Biochemist: The target is a phage protein from Aneurinibacillus: MIDGLINGMDPYDYTLFQRAKIERRVKGDDKYNPKSKIEKIAEDVPCGIGNKTGTATAIRDGIGNVEVQQLYLMHTRFPDIKAGDIITVTGGGVVFGKYRAAPPYPVMDEKGVHHYEITLEVTNDA

The starting design is a 93-residue minibinder: SEEERLDEEFLRLGRELVRELRKGEDPEKVEEAKRKVREWLKRRYPKLYEAMKKQEEFYENLVRDPNYTDKQLEEFVRGGLEAIRRFREANGR

Structure prediction before any mutation:
């Protein structure tokens, strides 16, 4: 069973209708398989996804390169997302998208971290 | 049952709101559709309404995104209903 569903006391948790699967590139086996591998970090994580700006943003990378990119924002309580994680968002069995996570931004309240906001970049693997 | 009737009412109102937001042609109809969903939720689930109010702009941006299909947004509306059902089971209101 999904542990995120046991958080039913805060109404905020019920506003997160979608679910995320989180995967991470980690080190492979020691000396005989040094290549990284993809590890599932979590699944069925409650989340909500939205369009960060509603428009594509030109991103200049150093010199001469301009990329137009659609950015999304994810809200979640889950605390262990890292930059570069691959996140697949579903709702009702329908995939909303597959994304690469930026570093999470903690949203604070008077008790500490209330939730995280994570900028998402559509991945070509989607 | 009464809960089934209310659930169907929520779906109808949610679908109407999604339709008006995606057309984007009549601000008055958008505001009316928003008001209907807000009032339905506020009357029946006031604590959930207060939490959803803080997420309203965030989810409106999702619905307006042309990259999402009607099927994805239908499942989003149904996700909202499922959240209401879970809230009701855990909290009663």
């Amino acid at each position: 069973m999904i542990d995120g569903l046991i958080n039913g006391m805060d109404p905020y948790d019920y506003t997160l209708f979608q679910r995320a699967k989180i995967e991470r590139r980690v080190k492979g086996d020691d000396k005989y398989n040094p290549k990284s591998k993809i590890e599932k970090i979590a699944e069925d994580v409650p989340c909500g996804i939205g369009n960060k700006t509603g428009t594509a943003t030109a991103i200049r990378d150093g010199i001469g390169n301009v990329e137009v990119q659609q950015l999304y924002l994810m809200h979640t309580r889950f605390p262990d997302i890292k930059a570069g994680d691959i996140i697949t968002v579903t709702g009702g069995g329908v995939v909303f998208g597959k994304y690469r996570a930026a570093p999470p931004y903690p949203v604070m309240d008077e008790k500490g971290v209330h939730h995280y906001e994570i900028t998402l970049e559509v991945t070509n693997d989607a | 049952s009464e809960e089934e009737r209310l659930d169907e009412e929520f779906l109808r109102l949610g679908r109407e709101l999604v339709r008006e937001l995606r057309k984007g042609e009549d601000p008055e109809k958008v505001e009316e559709a928003k008001r209907k969903v807000r009032e339905w939720l506020k009357r029946r689930y006031p604590k959930l309404y207060e939490a959803m109010k803080k997420q309203e702009e965030f989810y409106e941006n999702l619905v307006r995104d042309p990259n999402y299909t009607d099927k994805q947004l239908e499942e989003f509306v149904r996700g909202g209903l499922e959240a209401i059902r879970r809230f009701r089971e855990a909290n009663g209101r």

How does it sit?

Structural biologist: Its third helix runs from the target's Pro11 and Thr15 to the strand at Gly48 to Gly50. The following loop meets target Asn51 and Tyr72, and the fourth helix covers Val94, Phe96, Phe17 and Tyr14. All structures and outcomes here are computed, with no experimental confirmation.

Biochemist: The first step is M52F, in the third helix, where Met52 rests on target Thr15 and Phe17. Is it likely to strengthen binding?

Structural biologist: Yes, likely. Phe52 keeps both partners, and the binder's Tyr59 now reaches Phe17 too, perhaps forming a snugger aromatic cluster. This becomes the reference, the best design so far, on which the next change is made.

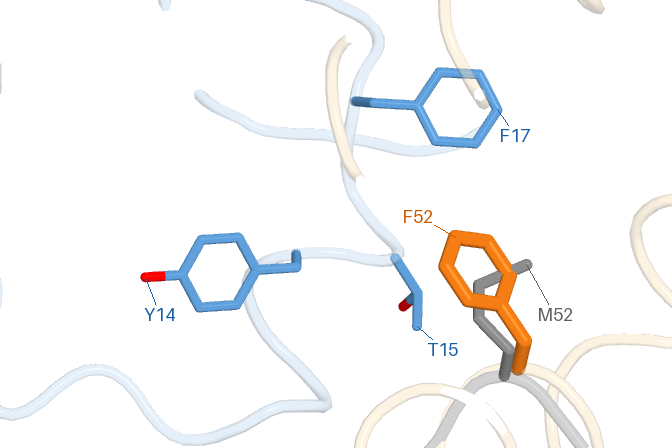
M52F beside target Tyr14, Thr15 and Phe17, with the old side chain gray, the new one orange and target residues blue. Each close-up shows one of several predicted models, with close polar atoms joined by dashes; a bond that most other predictions lack is treated as absent in the text.

Biochemist: Phe58, in the same helix, covers target Gly48, Ile49, Gly50, Leu73 and His75. Does F58L retain, exceed or fall short of the reference's binding?

Structural biologist: It exceeds it in the prediction. Leucine touches the same residues, while the binder gains hydrogen bonds from Gln55 to target Tyr12 and from Asn61 to the backbone of target Asn51. A smaller side chain may let the helix settle better. The reference now carries both changes.

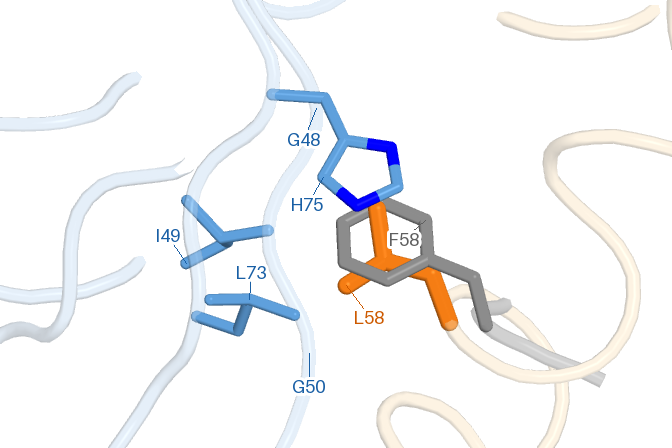
F58L against target Gly48, Ile49, Gly50, Leu73 and His75.

Biochemist: In the fourth helix, Phe76 contacts target Phe17, Gln18 and Phe96. Does F76M retain less affinity?

Structural biologist: Yes, less is predicted. Methionine reaches both rings but loses Gln18, and a flexible chain probably fills this space less well. Phe76 stays.

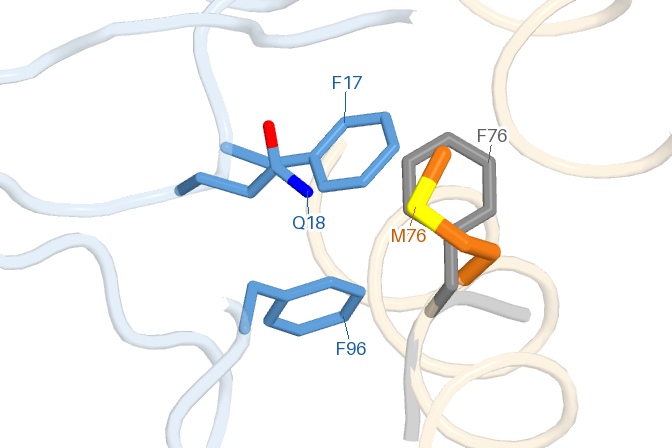
F76M among target Phe17, Gln18 and Phe96.

Biochemist: Its neighbor Glu75 leans on target Val94. Is E75Y expected to increase affinity?

Structural biologist: No change is expected. Tyrosine adds target Gly92, but the binder's Gln72 comes off Val94, possibly an even trade. The reference stands.

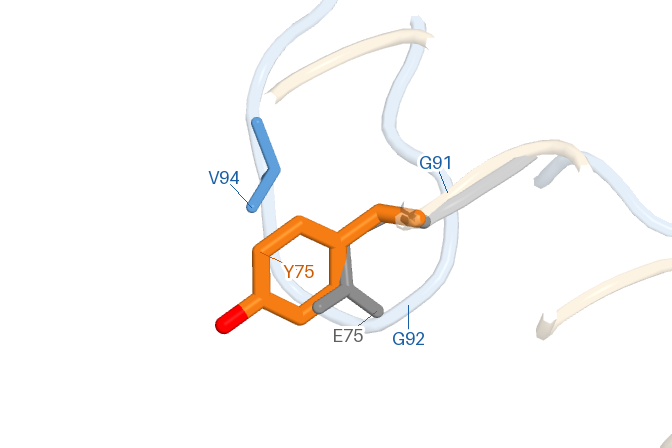
E75Y near target Gly91, Gly92 and Val94.

Biochemist: Ala90, late in that helix, grazes target Tyr14. How does the binder compare after A90E?

Structural biologist: It is modelled to bind worse, so alanine stays. Glu90 hydrogen-bonds to target Tyr14 and, through backbone, to Asn7, but the binder's Phe87 leaves Pro11 and its Lys54 leaves Tyr12. The new bonds may not repay that disturbance.

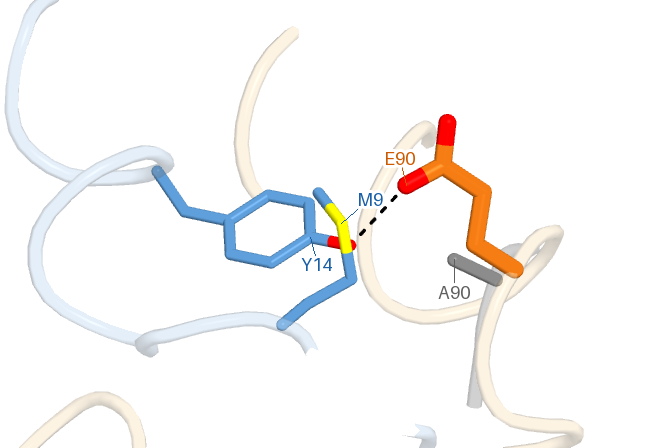
A90E beside target Met9 and Tyr14.

Biochemist: Gly80, in the same helix, only brushes target Phe17. What is the effect of G80Y?

Structural biologist: Neutral, as computed. Tyrosine lies against Phe17, but that ring already has several partners and may gain little from another. The change is dropped.

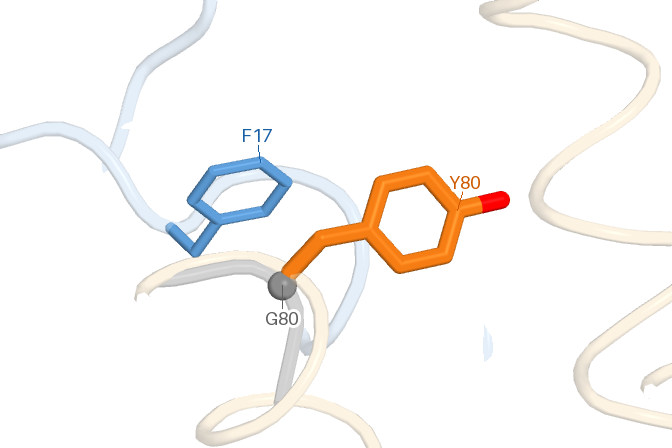
G80Y next to target Phe17.

Biochemist: Back to Phe76 and its target partners Phe17, Gln18 and Phe96. Is F76Y likely to strengthen binding?

Structural biologist: No, it probably weakens it, so Phe76 remains. Tyrosine keeps the aromatic contacts and loses Gln18. Its hydroxyl may be awkward to accommodate in a largely nonpolar site.

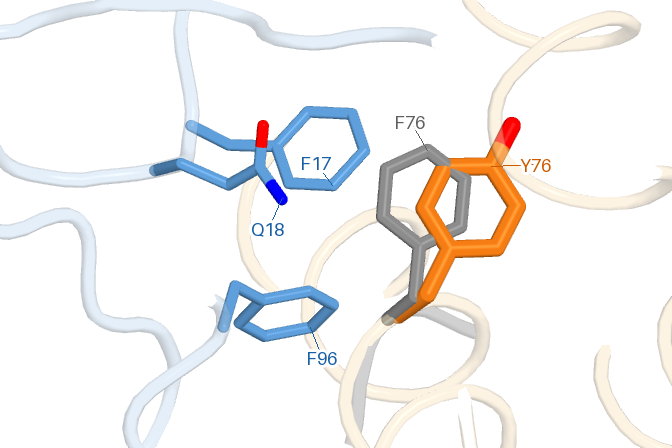
F76Y with target Phe17, Gln18 and Phe96.

Biochemist: Tyr59, in the third helix, hydrogen-bonds to the backbone of target Thr15 and touches Phe17 and Gly48. Does Y59R retain, exceed or fall short of the reference's binding?

Structural biologist: It is predicted to fall far short and is discarded. No reliable arrangement of the complex emerges, so I cannot give new contacts. Plausibly, a flexible, charged chain cannot replace a ring that both packs and positions a hydroxyl.

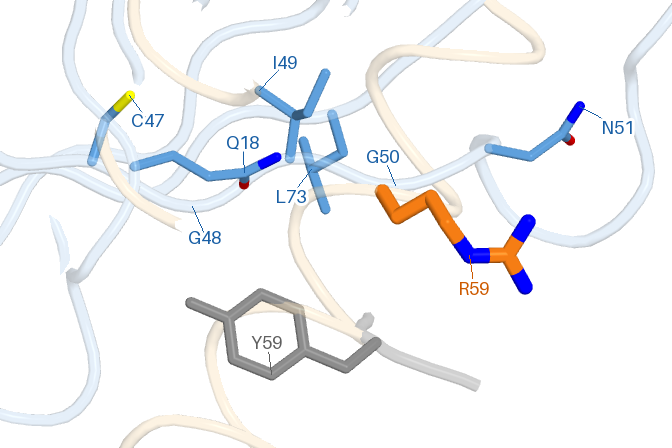
Y59R laid onto the reference pose, near target Gln18, Cys47 to Asn51, and Leu73.

Biochemist: Arg86, in the fourth helix, lies on target Tyr14, close to the like charge of target Arg19. Does R86E retain less affinity?

Structural biologist: Yes, far less is predicted, with no trustworthy docking, and arginine stays. Charge pairing with Arg19 would suggest the opposite. Arginine's packing on Tyr14 may matter more, though the contacts cannot settle it.

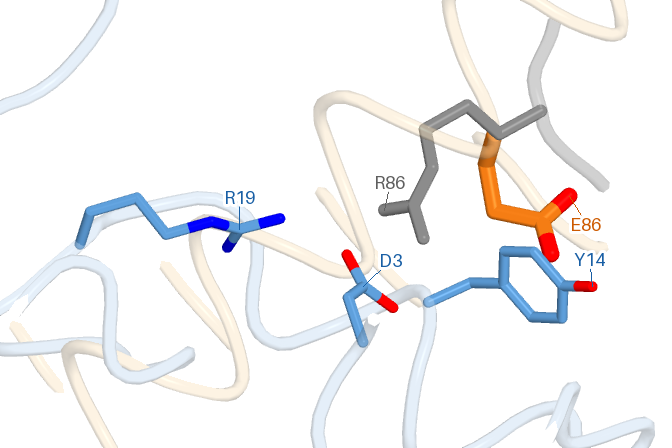
R86E laid onto the reference pose, with target Asp3, Tyr14 and Arg19.

Biochemist: Again Ala90, with its faint contact to target Tyr14. Is A90V expected to increase affinity?

Structural biologist: No, it is expected to make no difference. Valine merely skims target Leu5, Ile6 and Tyr14, apparently burying too little to matter. Ala90 is kept.

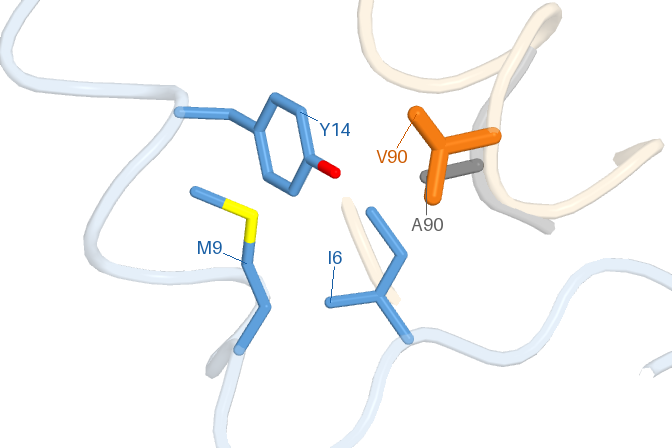
A90V near target Ile6, Met9 and Tyr14.

Biochemist: Phe52 sits on target Thr15 and Phe17. Following the reversion F52M, how does the binder compare?

Structural biologist: It is predicted to bind comparably. Methionine keeps both contacts, so with Leu58 present, phenylalanine's earlier advantage is no longer evident. Either hydrophobic side chain seems to serve, and the reference keeps Phe52.

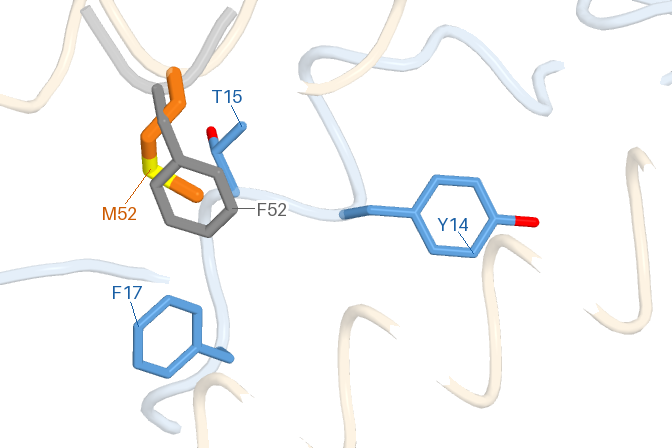
F52M beside target Tyr14, Thr15 and Phe17.

Biochemist: In the loop, Asn67 hydrogen-bonds to target Gln70. What does N67L do?

Structural biologist: The computed effect is neutral. Leucine gives up the bond and only grazes target Tyr72, suggesting that the bond contributes little. The reference is unchanged.

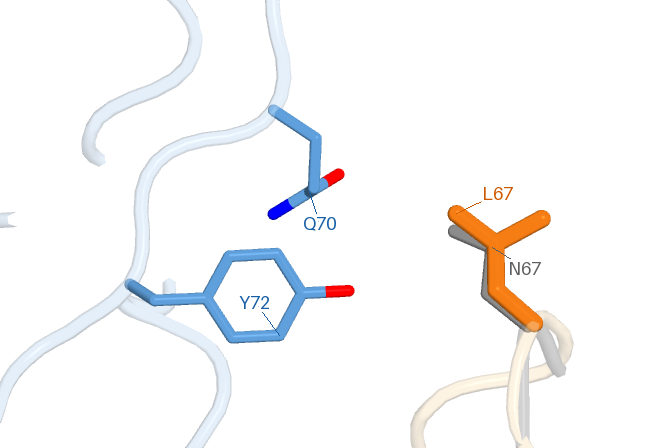
N67L near target Gln70 and Tyr72.

Biochemist: Gln72, in the fourth helix, contacts target Val94 and Phe96 and hydrogen-bonds to the Val95 backbone. Is Q72H likely to strengthen binding?

Structural biologist: No, it is probably neutral, and it is not adopted. Histidine reproduces all three interactions. The binder's Phe76 slips off Gln18 and Phe96, while its Tyr68 gains a hydrogen bond to the Phe96 backbone, which may compensate.

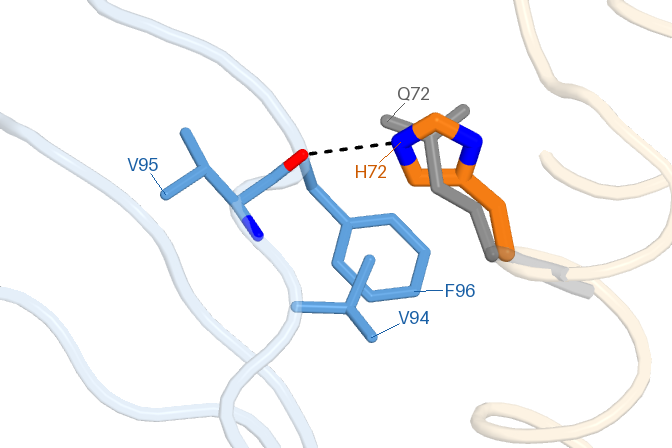
Q72H against target Val94, Val95 and Phe96.

Biochemist: Now F76I, replacing the ring that meets target Phe17, Gln18 and Phe96. Does it retain, exceed or fall short of the reference's binding?

Structural biologist: It falls short in the prediction, so Phe76 stays. Like methionine and tyrosine, isoleucine keeps the two rings and misses Gln18. Yet Q72H loses that contact without penalty, so phenylalanine's overall fit is the likelier explanation.

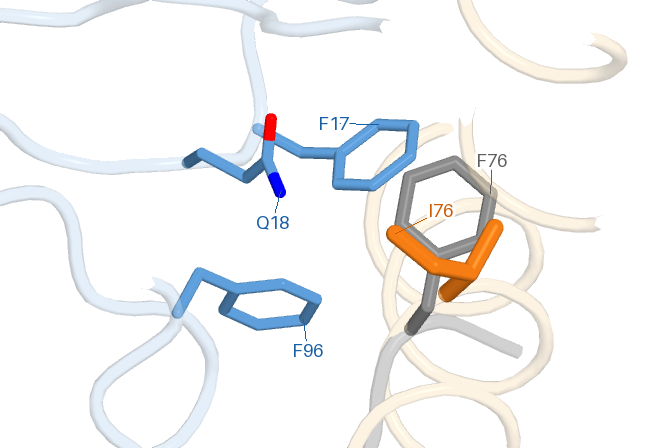
F76I among target Phe17, Gln18 and Phe96.

Biochemist: Leu58 spans target Gly48 to Gly50, Leu73 and His75. Does L58V retain less affinity?

Structural biologist: Yes, it is modelled to retain less, and leucine is kept. Valine holds Ile49, Leu73 and His75 but misses both glycines. The site seems to favor an intermediate size, with valine too short and phenylalanine too bulky.

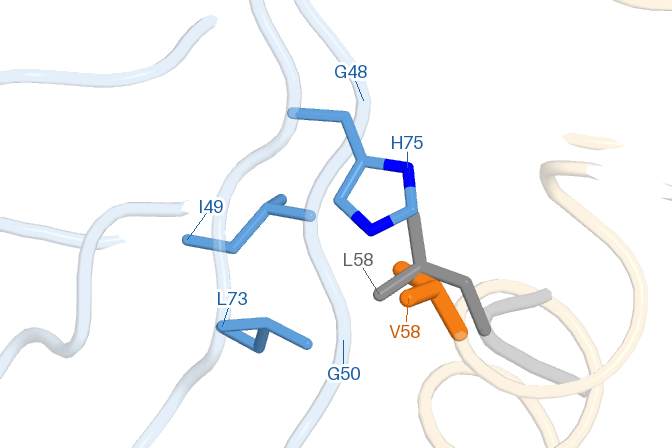
L58V against target Gly48, Ile49, Gly50, Leu73 and His75.

Biochemist: Gly79, in the fourth helix, lightly touches target Phe17. Is G79S expected to increase affinity?

Structural biologist: No, a large decrease is expected, and the change is rejected. The complex has no dependable placement, so the cause is uncertain. The helix may pass so close to the target that even serine has no room.

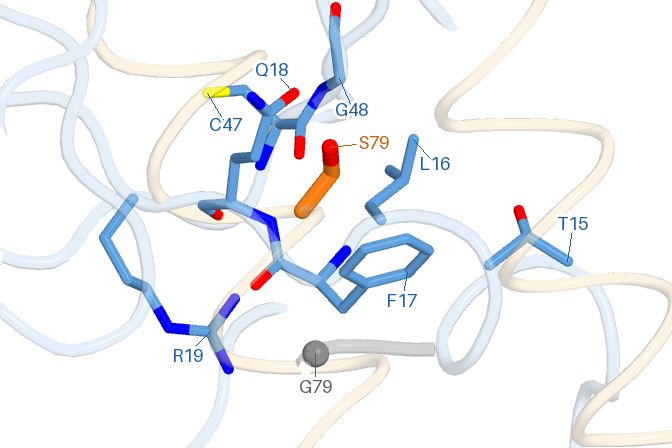
G79S laid onto the reference pose, near target Thr15 to Arg19, Cys47 and Gly48.

Biochemist: Which design is best overall?

Structural biologist: The one carrying M52F and F58L, predicted to bind far better than the start, with a confidently modelled interface: SEEERLDEEFLRLGRELVRELRKGEDPEKVEEAKRKVREWLKRRYPKLYEAFKKQEELYENLVRDPNYTDKQLEEFVRGGLEAIRRFREANGR

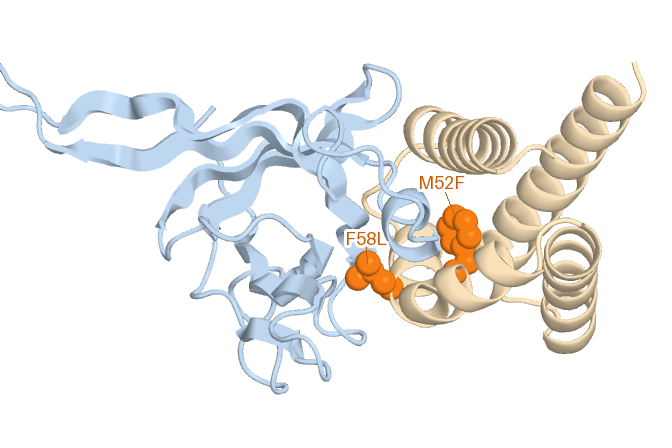
The final complex, with the target pale blue, the binder pale orange and the side chains that differ from the start as orange spheres.

Biochemist: So what does this target want from a binder?

Structural biologist: The predictions favor closely fitted hydrophobic side chains: leucine at binder position 58 over the target's Gly48 to Gly50 strand, phenylalanine at 76 between target Phe17 and Phe96, and phenylalanine or methionine at 52. They also favor keeping Tyr59, Gly79 and Arg86, though each rests on a single substitution. Binder residues Gln55, Asp65 and Tyr68 supply hydrogen bonds but are untested, and position 72 accepts glutamine or histidine.

Extra hydrophobic bulk at 67, 75, 80 or 90 brings no predicted gain. The changes to avoid are shrinking 58 to valine, replacing Phe76, adding a side chain at 79, and placing arginine at 59 or glutamate at 86 or 90.